The target was Pyridine nucleotide-disulphide oxidoreductase dimerisation domain-containing protein, from Pseudomonadota.

Target sequence: MFTNPPLARVGLSESEARRQGIAVRVAKLPMRNVLRTQATDKTGGFMKVVVAANTDRILGFTMIGSEAGEVMAVIQTAMLAELPHAKLRDAVIAHLTVAEGLGPLLAGVTAQTDLDAVASY

Starting binder: HNVDDFMDLFMDILEYVIENYPDDKEKIKQVIYSILQAVDAFGEKYGFDPEAVEKFKKELEEYLKKLQ

This is the structural model for those sequences.
Amino acid sequence: MFTNPPLARVGLSESEARRQGIAVRVAKLPMRNVLRTQATDKTGGFMKVVVAANTDRILGFTMIGSEAGEVMAVIQTAMLAELPHAKLRDAVIAHLTVAEGLGPLLAGVTAQTDLDAVASY
Amino acid sequence: HNVDDFMDLFMDILEYVIENYPDDKEKIKQVIYSILQAVDAFGEKYGFDPEAVEKFKKELEEYLKKLQ
């Protein structure tokens, strides 16, 4: 029987944000890249973040994997505080080795362009 | 997993919301409630020292009272 690991989500998906007309930047990080230094086994999964392109606020976060709880709590608290993604990235790098995947994930947001905004005449 | 590292991360988030939304008491309260819930979950999962967890929670609860 094929089963996926639990899906955890807070906030908006990428498609929900775009349907609301919000310009977004998105980053995704495979879980194997999060766990390679400390893990002894591998499971499928990823972390995905949706950021408002104009405000740098985290709009949504999705994770598939068994270790979602602490990551989700950090993301939820940051979203309630309206913390810009870059400040969370820097704080995670400075303070936490346990959520090590959040640093590289959030760094990927800075590298993206909102391609949906390019379609104007 | 070092309990001080988790507490420092959450204090950075709390400092941000206080600095940037100082008049929005409800937002600050919601952030504090989220931190309190997270500290309980992390303490249970990682076996943090109960006295350190309780001391941190008392400091946050005292700040909540000042927001009234």
């Amino acid at each position: 029987m094929f089963t996926n690991p639990p899906l955890a989500r807070v906030g908006l998906s990428e498609s929900e944000a775009r349907r609301q007309g919000i310009a977004v930047r998105v980053a995704k990080l495979p879980m194997r890249n999060v766990l390679r230094t400390q893990a002894t086994d591998k499971t499928g999964g990823f972390m995905k973040v949706v950021v408002a392109a104009n405000t740098d606020r985290i709009l949504g976060f999705t994770m598939i994997g068994s270790e979602a709880g602490e990551v989700m709590a950090v993301i939820q608290t940051a979203m309630l505080a309206e913390l810009p993604h870059a400040k969370l990235r820097d704080a995670v790098i400075a303070h936490l080795t346990v959520a090590e995947g959040l640093g590289p994930l959030l760094a990927g947001v800075t590298a993206q362009t909102d391609l949906d905004a390019v379609a104007s005449y | 997993h070092n309990v001080d590292d988790f507490m420092d991360l959450f204090m950075d988030i709390l400092e941000y919301v206080i600095e940037n939304y100082p008049d929005d008491k409800e937002k600050i309260k919601q952030v504090i409630y989220s931190i309190l819930q997270a500290v309980d979950a992390f303490g249970e999962k990682y076996g943090f020292d109960p006295e350190a967890v309780e001391k941190f929670k008392k400091e946050l609860e005292e700040y909540l009272k000042k927001l009234q």

Nothing was measured in the lab, so all structures and outcomes here are computed predictions.

## Round 1

Substituting D to I at position 5 and A to K at position 38 decreased predicted affinity. In the binder's first helix, I5 kept the contact with target H95 and added T97. In the second helix, K38 made a new hydrogen bond to target Q76. These added contacts did not explain the loss.

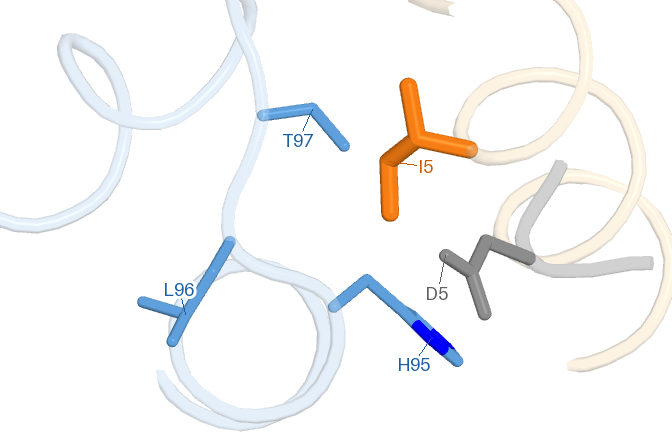
D to I at position 5, near target H95, L96 and T97, with the old side chain gray, the new one orange and target residues blue. Dashes in these pictures mark polar contacts in a single prediction; a bond that most other predictions lack is treated as absent in the text.

## Round 2

V to H at position 31 was predicted to diminish binding sharply. This second-helix valine had rested against target L80 and A81, and the variant could not be placed reliably. A larger, polar ring probably fitted that nonpolar patch poorly.

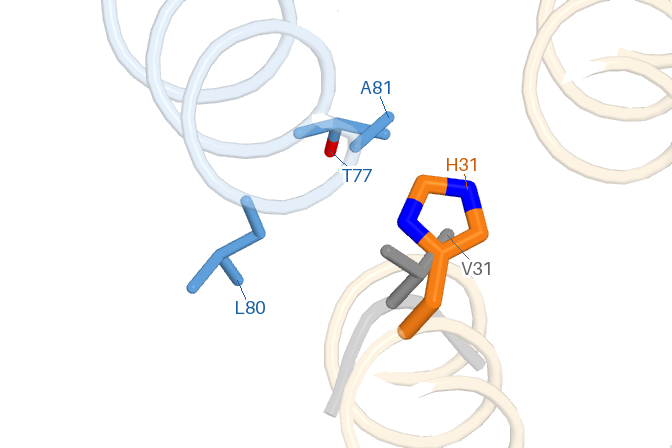
V to H at position 31, with target T77, L80 and A81.

## Round 3

Y to H at position 21, with F to I at position 42, left predicted affinity about the same. In the binder's loop, H21 preserved the hydrogen bond to target E82, though with less packing. In the second helix, I42 still met target E70 but lost A73. Neither substitution was kept.

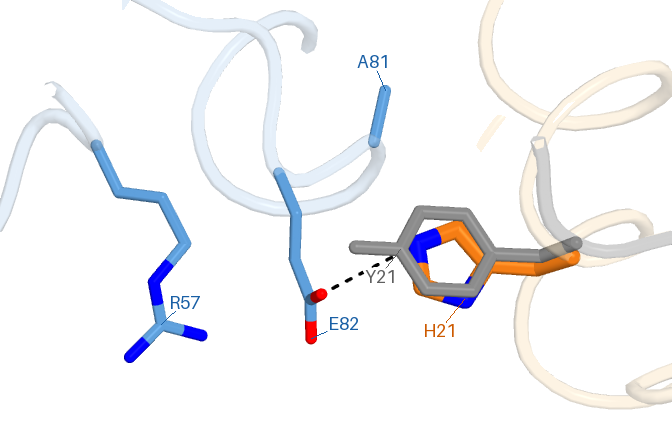
Y to H at position 21, with target R57, A81 and E82.

## Round 4

Pairing L to M at position 9 with Y to R at position 21 gave a predicted loss. First-helix M9 retained target V74, A91 and H95 but lost L96. R21 traded tyrosine's hydrogen bond and packing for a salt bridge with target E82. Either flexible replacement might have fitted less snugly.

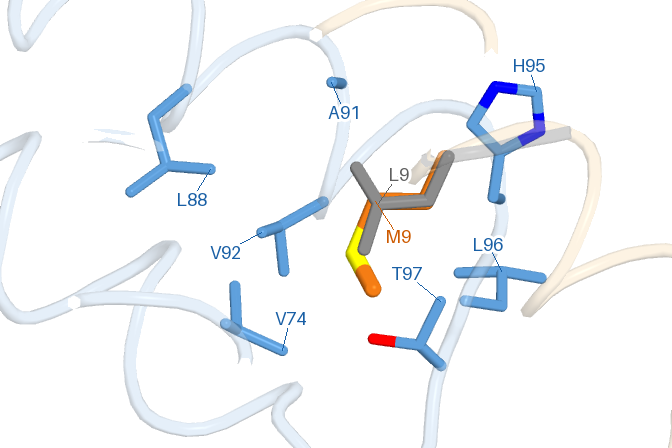
L to M at position 9, with target V74, A91, H95 and L96 among the residues shown.

## Round 5

With F to E at position 10 and K to I at position 27, the binder underperformed badly in silico. No dependable binding arrangement emerged. The pair put a charge where first-helix F10 had covered target V74 and T77, and removed second-helix K27's salt bridge to target E82. Either could have been costly.

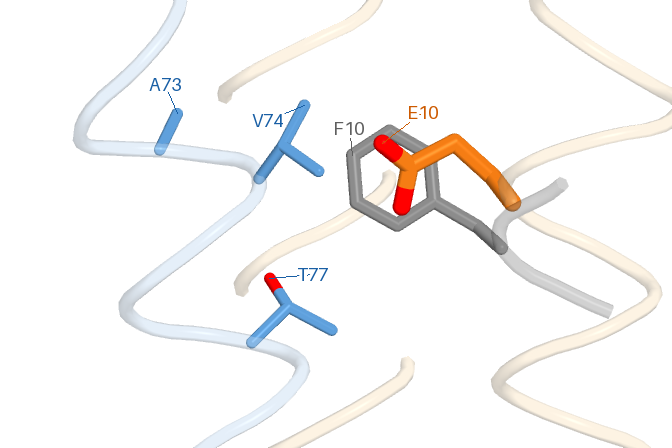
F to E at position 10, with target A73, V74 and T77.

## Round 6

Predicted affinity decreased with I to Y at position 35. The second-helix isoleucine had leaned on target T77, whereas tyrosine made no consistent contact with the target. The ring may have been too bulky to take its place.

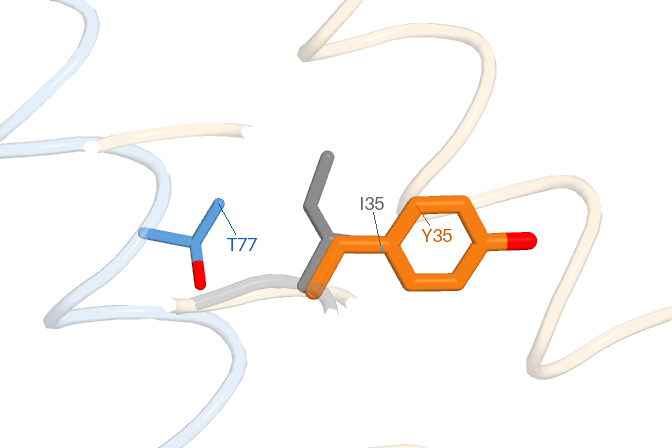
I to Y at position 35, with target T77.

## Round 7

F to L at position 10 made little predicted difference. Leucine lost target V74 but stayed against T77, suggesting that a smaller hydrophobic side chain sufficed here. The starting binder remained the best design so far.

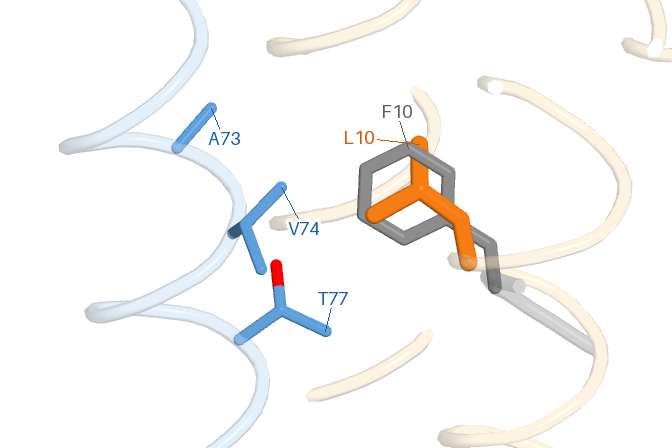
F to L at position 10, with target A73, V74 and T77.

## Round 8

L to I at position 9 performed about as well as the best design so far in silico. Isoleucine kept target H95, gave up V74, A91 and L96, and picked up V92. This largely nonpolar patch seemed to accept either shape, and leucine stayed.

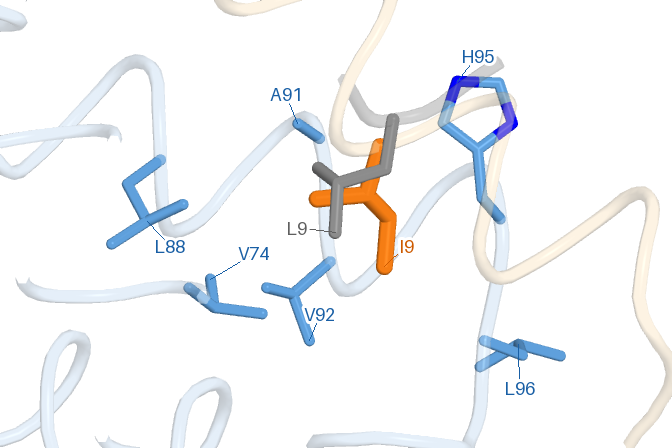
L to I at position 9, with target V74, A91, V92, H95 and L96 among the residues shown.

## Round 9

Predicted binding was essentially unchanged by S to Q at position 34. The second-helix serine had hydrogen-bonded to target T77, while the longer glutamine lay against T77 and L80. That packing may have offset the lost bond. Serine was retained.

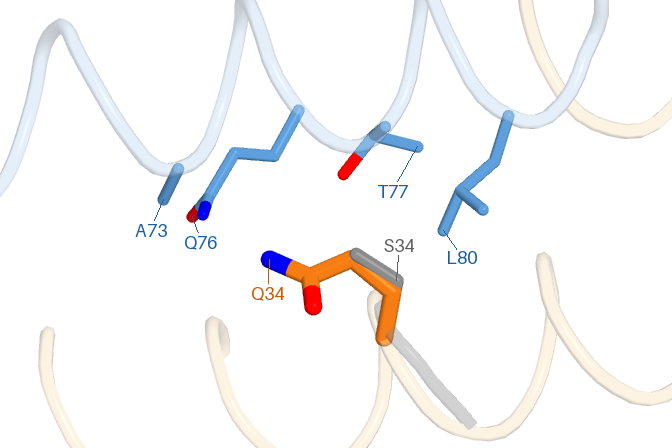
S to Q at position 34, with target A73, Q76, T77 and L80.

## Round 10

F to Y at position 6 and D to N at position 8 were together predicted to boost binding. In the first helix, Y6 kept target E70 and L96, lost V98 and gained a hydrogen bond to E100. N8 touched target H95 as aspartate had, and binder K45 came against target E70.

The added hydroxyl may have helped, as may the removal of a negative charge, but neither was tested alone. Both substitutions were carried forward.

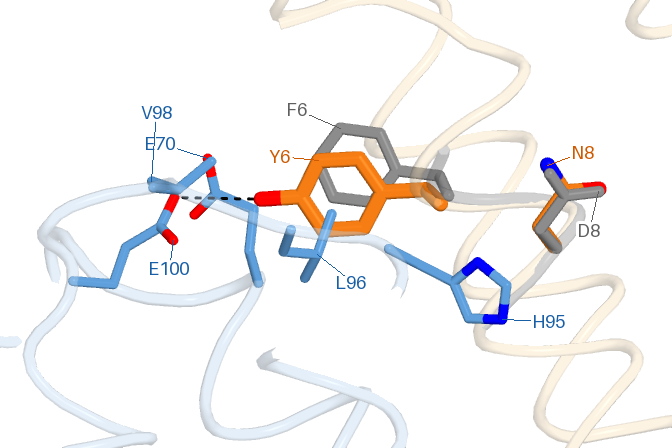
F to Y at position 6 and D to N at position 8, with target E70, H95, L96, V98 and E100.

## Round 11

A large predicted loss followed I to V at position 13 and K to Y at position 27. The complex became too uncertain to interpret. The pair shortened a first-helix side chain that had met target T77 and A78, and removed the salt bridge to E82. As in round 5, losing K27 was a plausible cause, but it was not isolated.

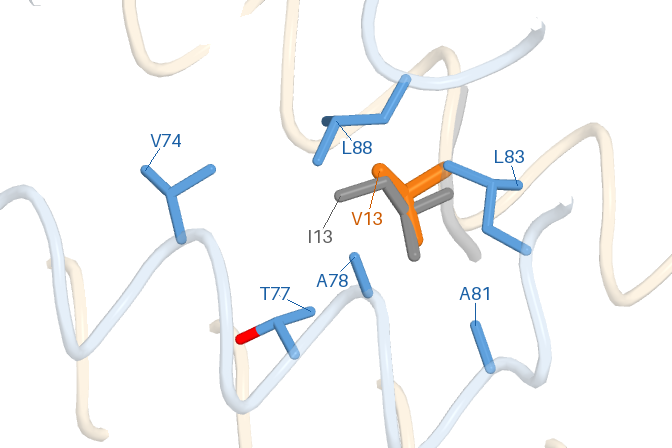
I to V at position 13, with target T77, A78 and neighboring residues.

## Round 12

Combining F to L at position 10 with F to Y at position 42 barely changed predicted affinity. L10 again kept only target T77, and Y42 kept E70 but lost A73. Binder Y6 gained a hydrogen bond to the backbone of target E70, while both Y6 and L9 left target L96. These shifts may have balanced out, and the pair was not kept.

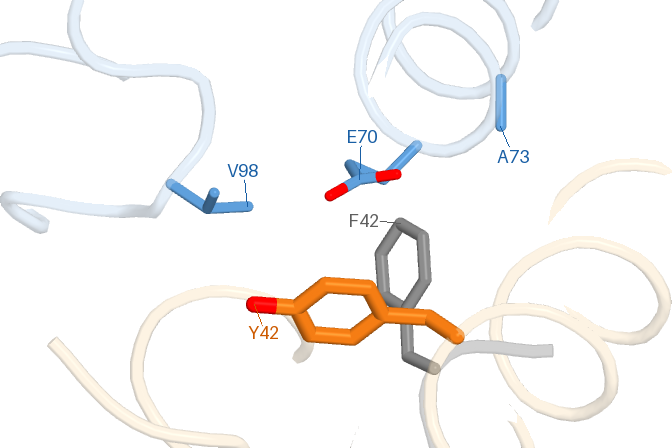
F to Y at position 42, with target E70, A73 and V98.

## Round 13

With K to R at position 45, the binder outperformed the best design so far in silico. This second-helix arginine preserved lysine's salt bridge to target E70 and also reached E67. Its broad, positively charged tip probably suited this acidic patch.

The first helix's contacts shifted too. Binder N2 hydrogen-bonded to target H95 and D5 reached I93, while Y6 left L96, and N8 and L9 left H95. The gain may therefore not have been purely local. R45 was carried forward.

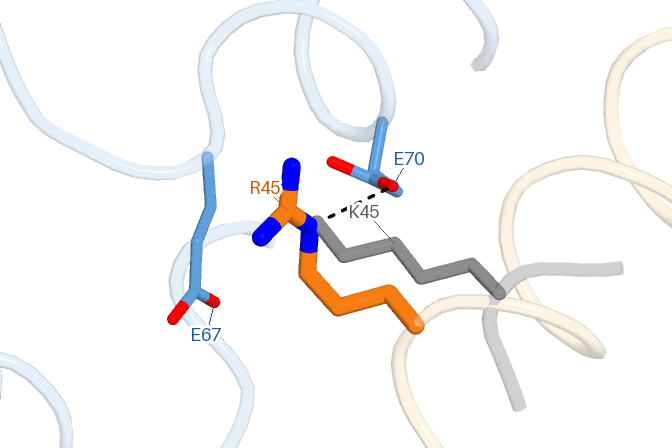
K to R at position 45, with target E67 and E70.

## Round 14

Y to L at position 21 was predicted to diminish binding. The loop tyrosine had by now been hydrogen-bonding to target R57 as well as E82, whereas leucine only grazed A81 and E82. The first-helix contact shifts of round 13 also reversed. Leucine's inability to hydrogen-bond through its side chain was a likely cause, consistent with histidine being tolerated in round 3.

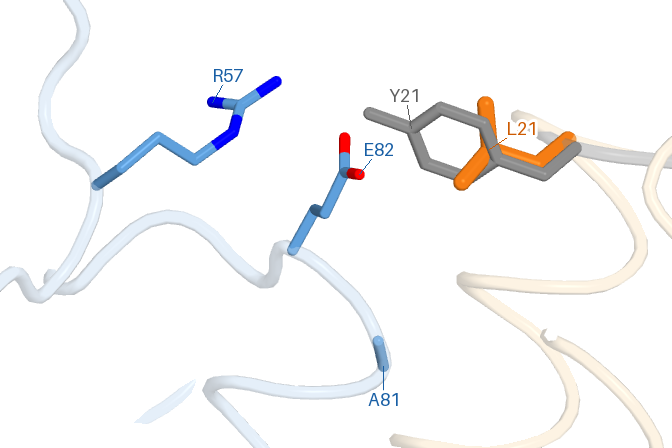
Y to L at position 21, with target R57, A81 and E82.

## Round 15

I to R at position 35 and A to S at position 41, both in the second helix, decreased predicted affinity greatly. No trustworthy complex was obtained. I35 had sat against target T77, while A41 had only brushed E70. Given round 6, the long, charged arginine was the likelier cause, though serine could have contributed.

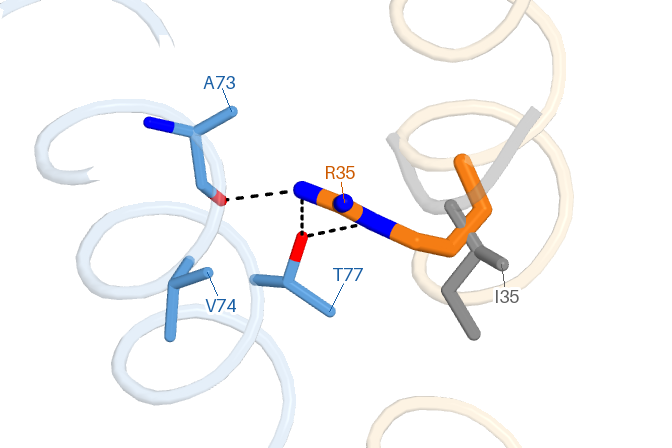
I to R at position 35, with target A73, V74 and T77.

## Round 16

The variant with Y to H at position 6 and Y to L at position 16 underperformed by a wide margin in silico. Its position on the target was unresolved. At this stage Y6 had hydrogen-bonded to target T97 and touched A99, while Y16, further along the first helix, had covered L83, P84 and K87. Either smaller replacement might have lacked the necessary reach.

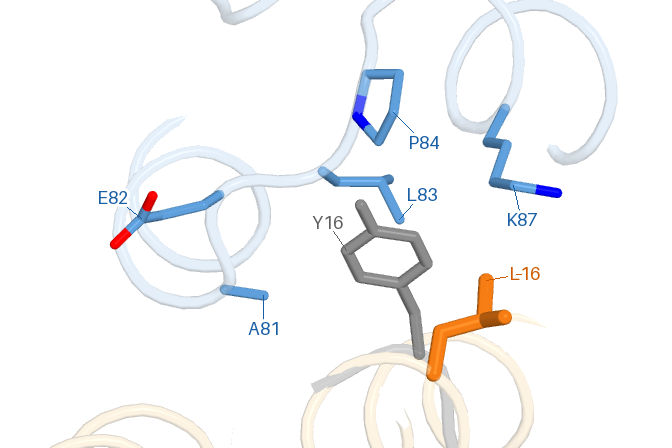
Y to L at position 16, laid onto the earlier design's pose, with target A81, E82, L83, P84 and K87.

## The final design

The best design overall came from round 13. It carried F to Y at position 6, D to N at position 8 and K to R at position 45, and it far outperformed the starting binder in silico, with a confidently predicted interface.

Final binder: HNVDDYMNLFMDILEYVIENYPDDKEKIKQVIYSILQAVDAFGERYGFDPEAVEKFKKELEEYLKKLQ

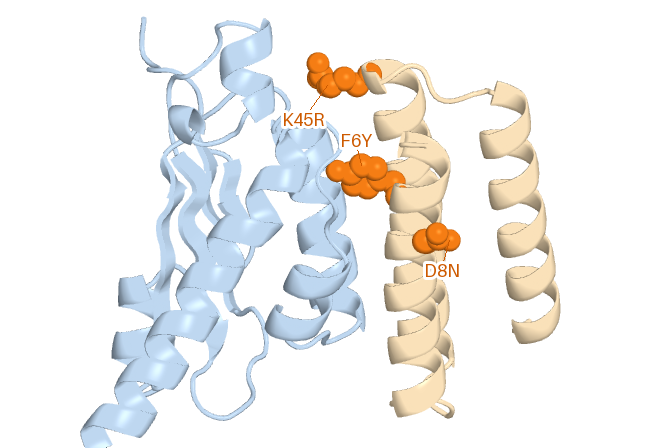
The final complex, with the target pale blue, the binder pale orange and side chains that differ from the start as orange spheres.

## What the target wanted

The predictions favored hydrophobic binder residues along the target helix from V74 to A81: F10, I13, V17, V31 and I35. Compact side chains seemed best at 31 and 35, where histidine and tyrosine, respectively, brought predicted losses. There was more freedom at 9 (L or I), 10 (F or L), 34 (S or Q) and, in paired substitutions, 42 (F, I or Y).

Around this core, the predictions favored arginine at binder position 45, facing target E67 and E70, and a hydrogen-bonding ring at 21, facing E82. Binder N2 and D5 engaged target H95, and Y46 bonded to E67. Y6 with N8, the Y16 contact and the K27 salt bridge to target E82 also appeared worth keeping, although they were only tested in pairs.

The predictions argued against bulk or charge in the hydrophobic core, and against giving up the polar contacts to target E82.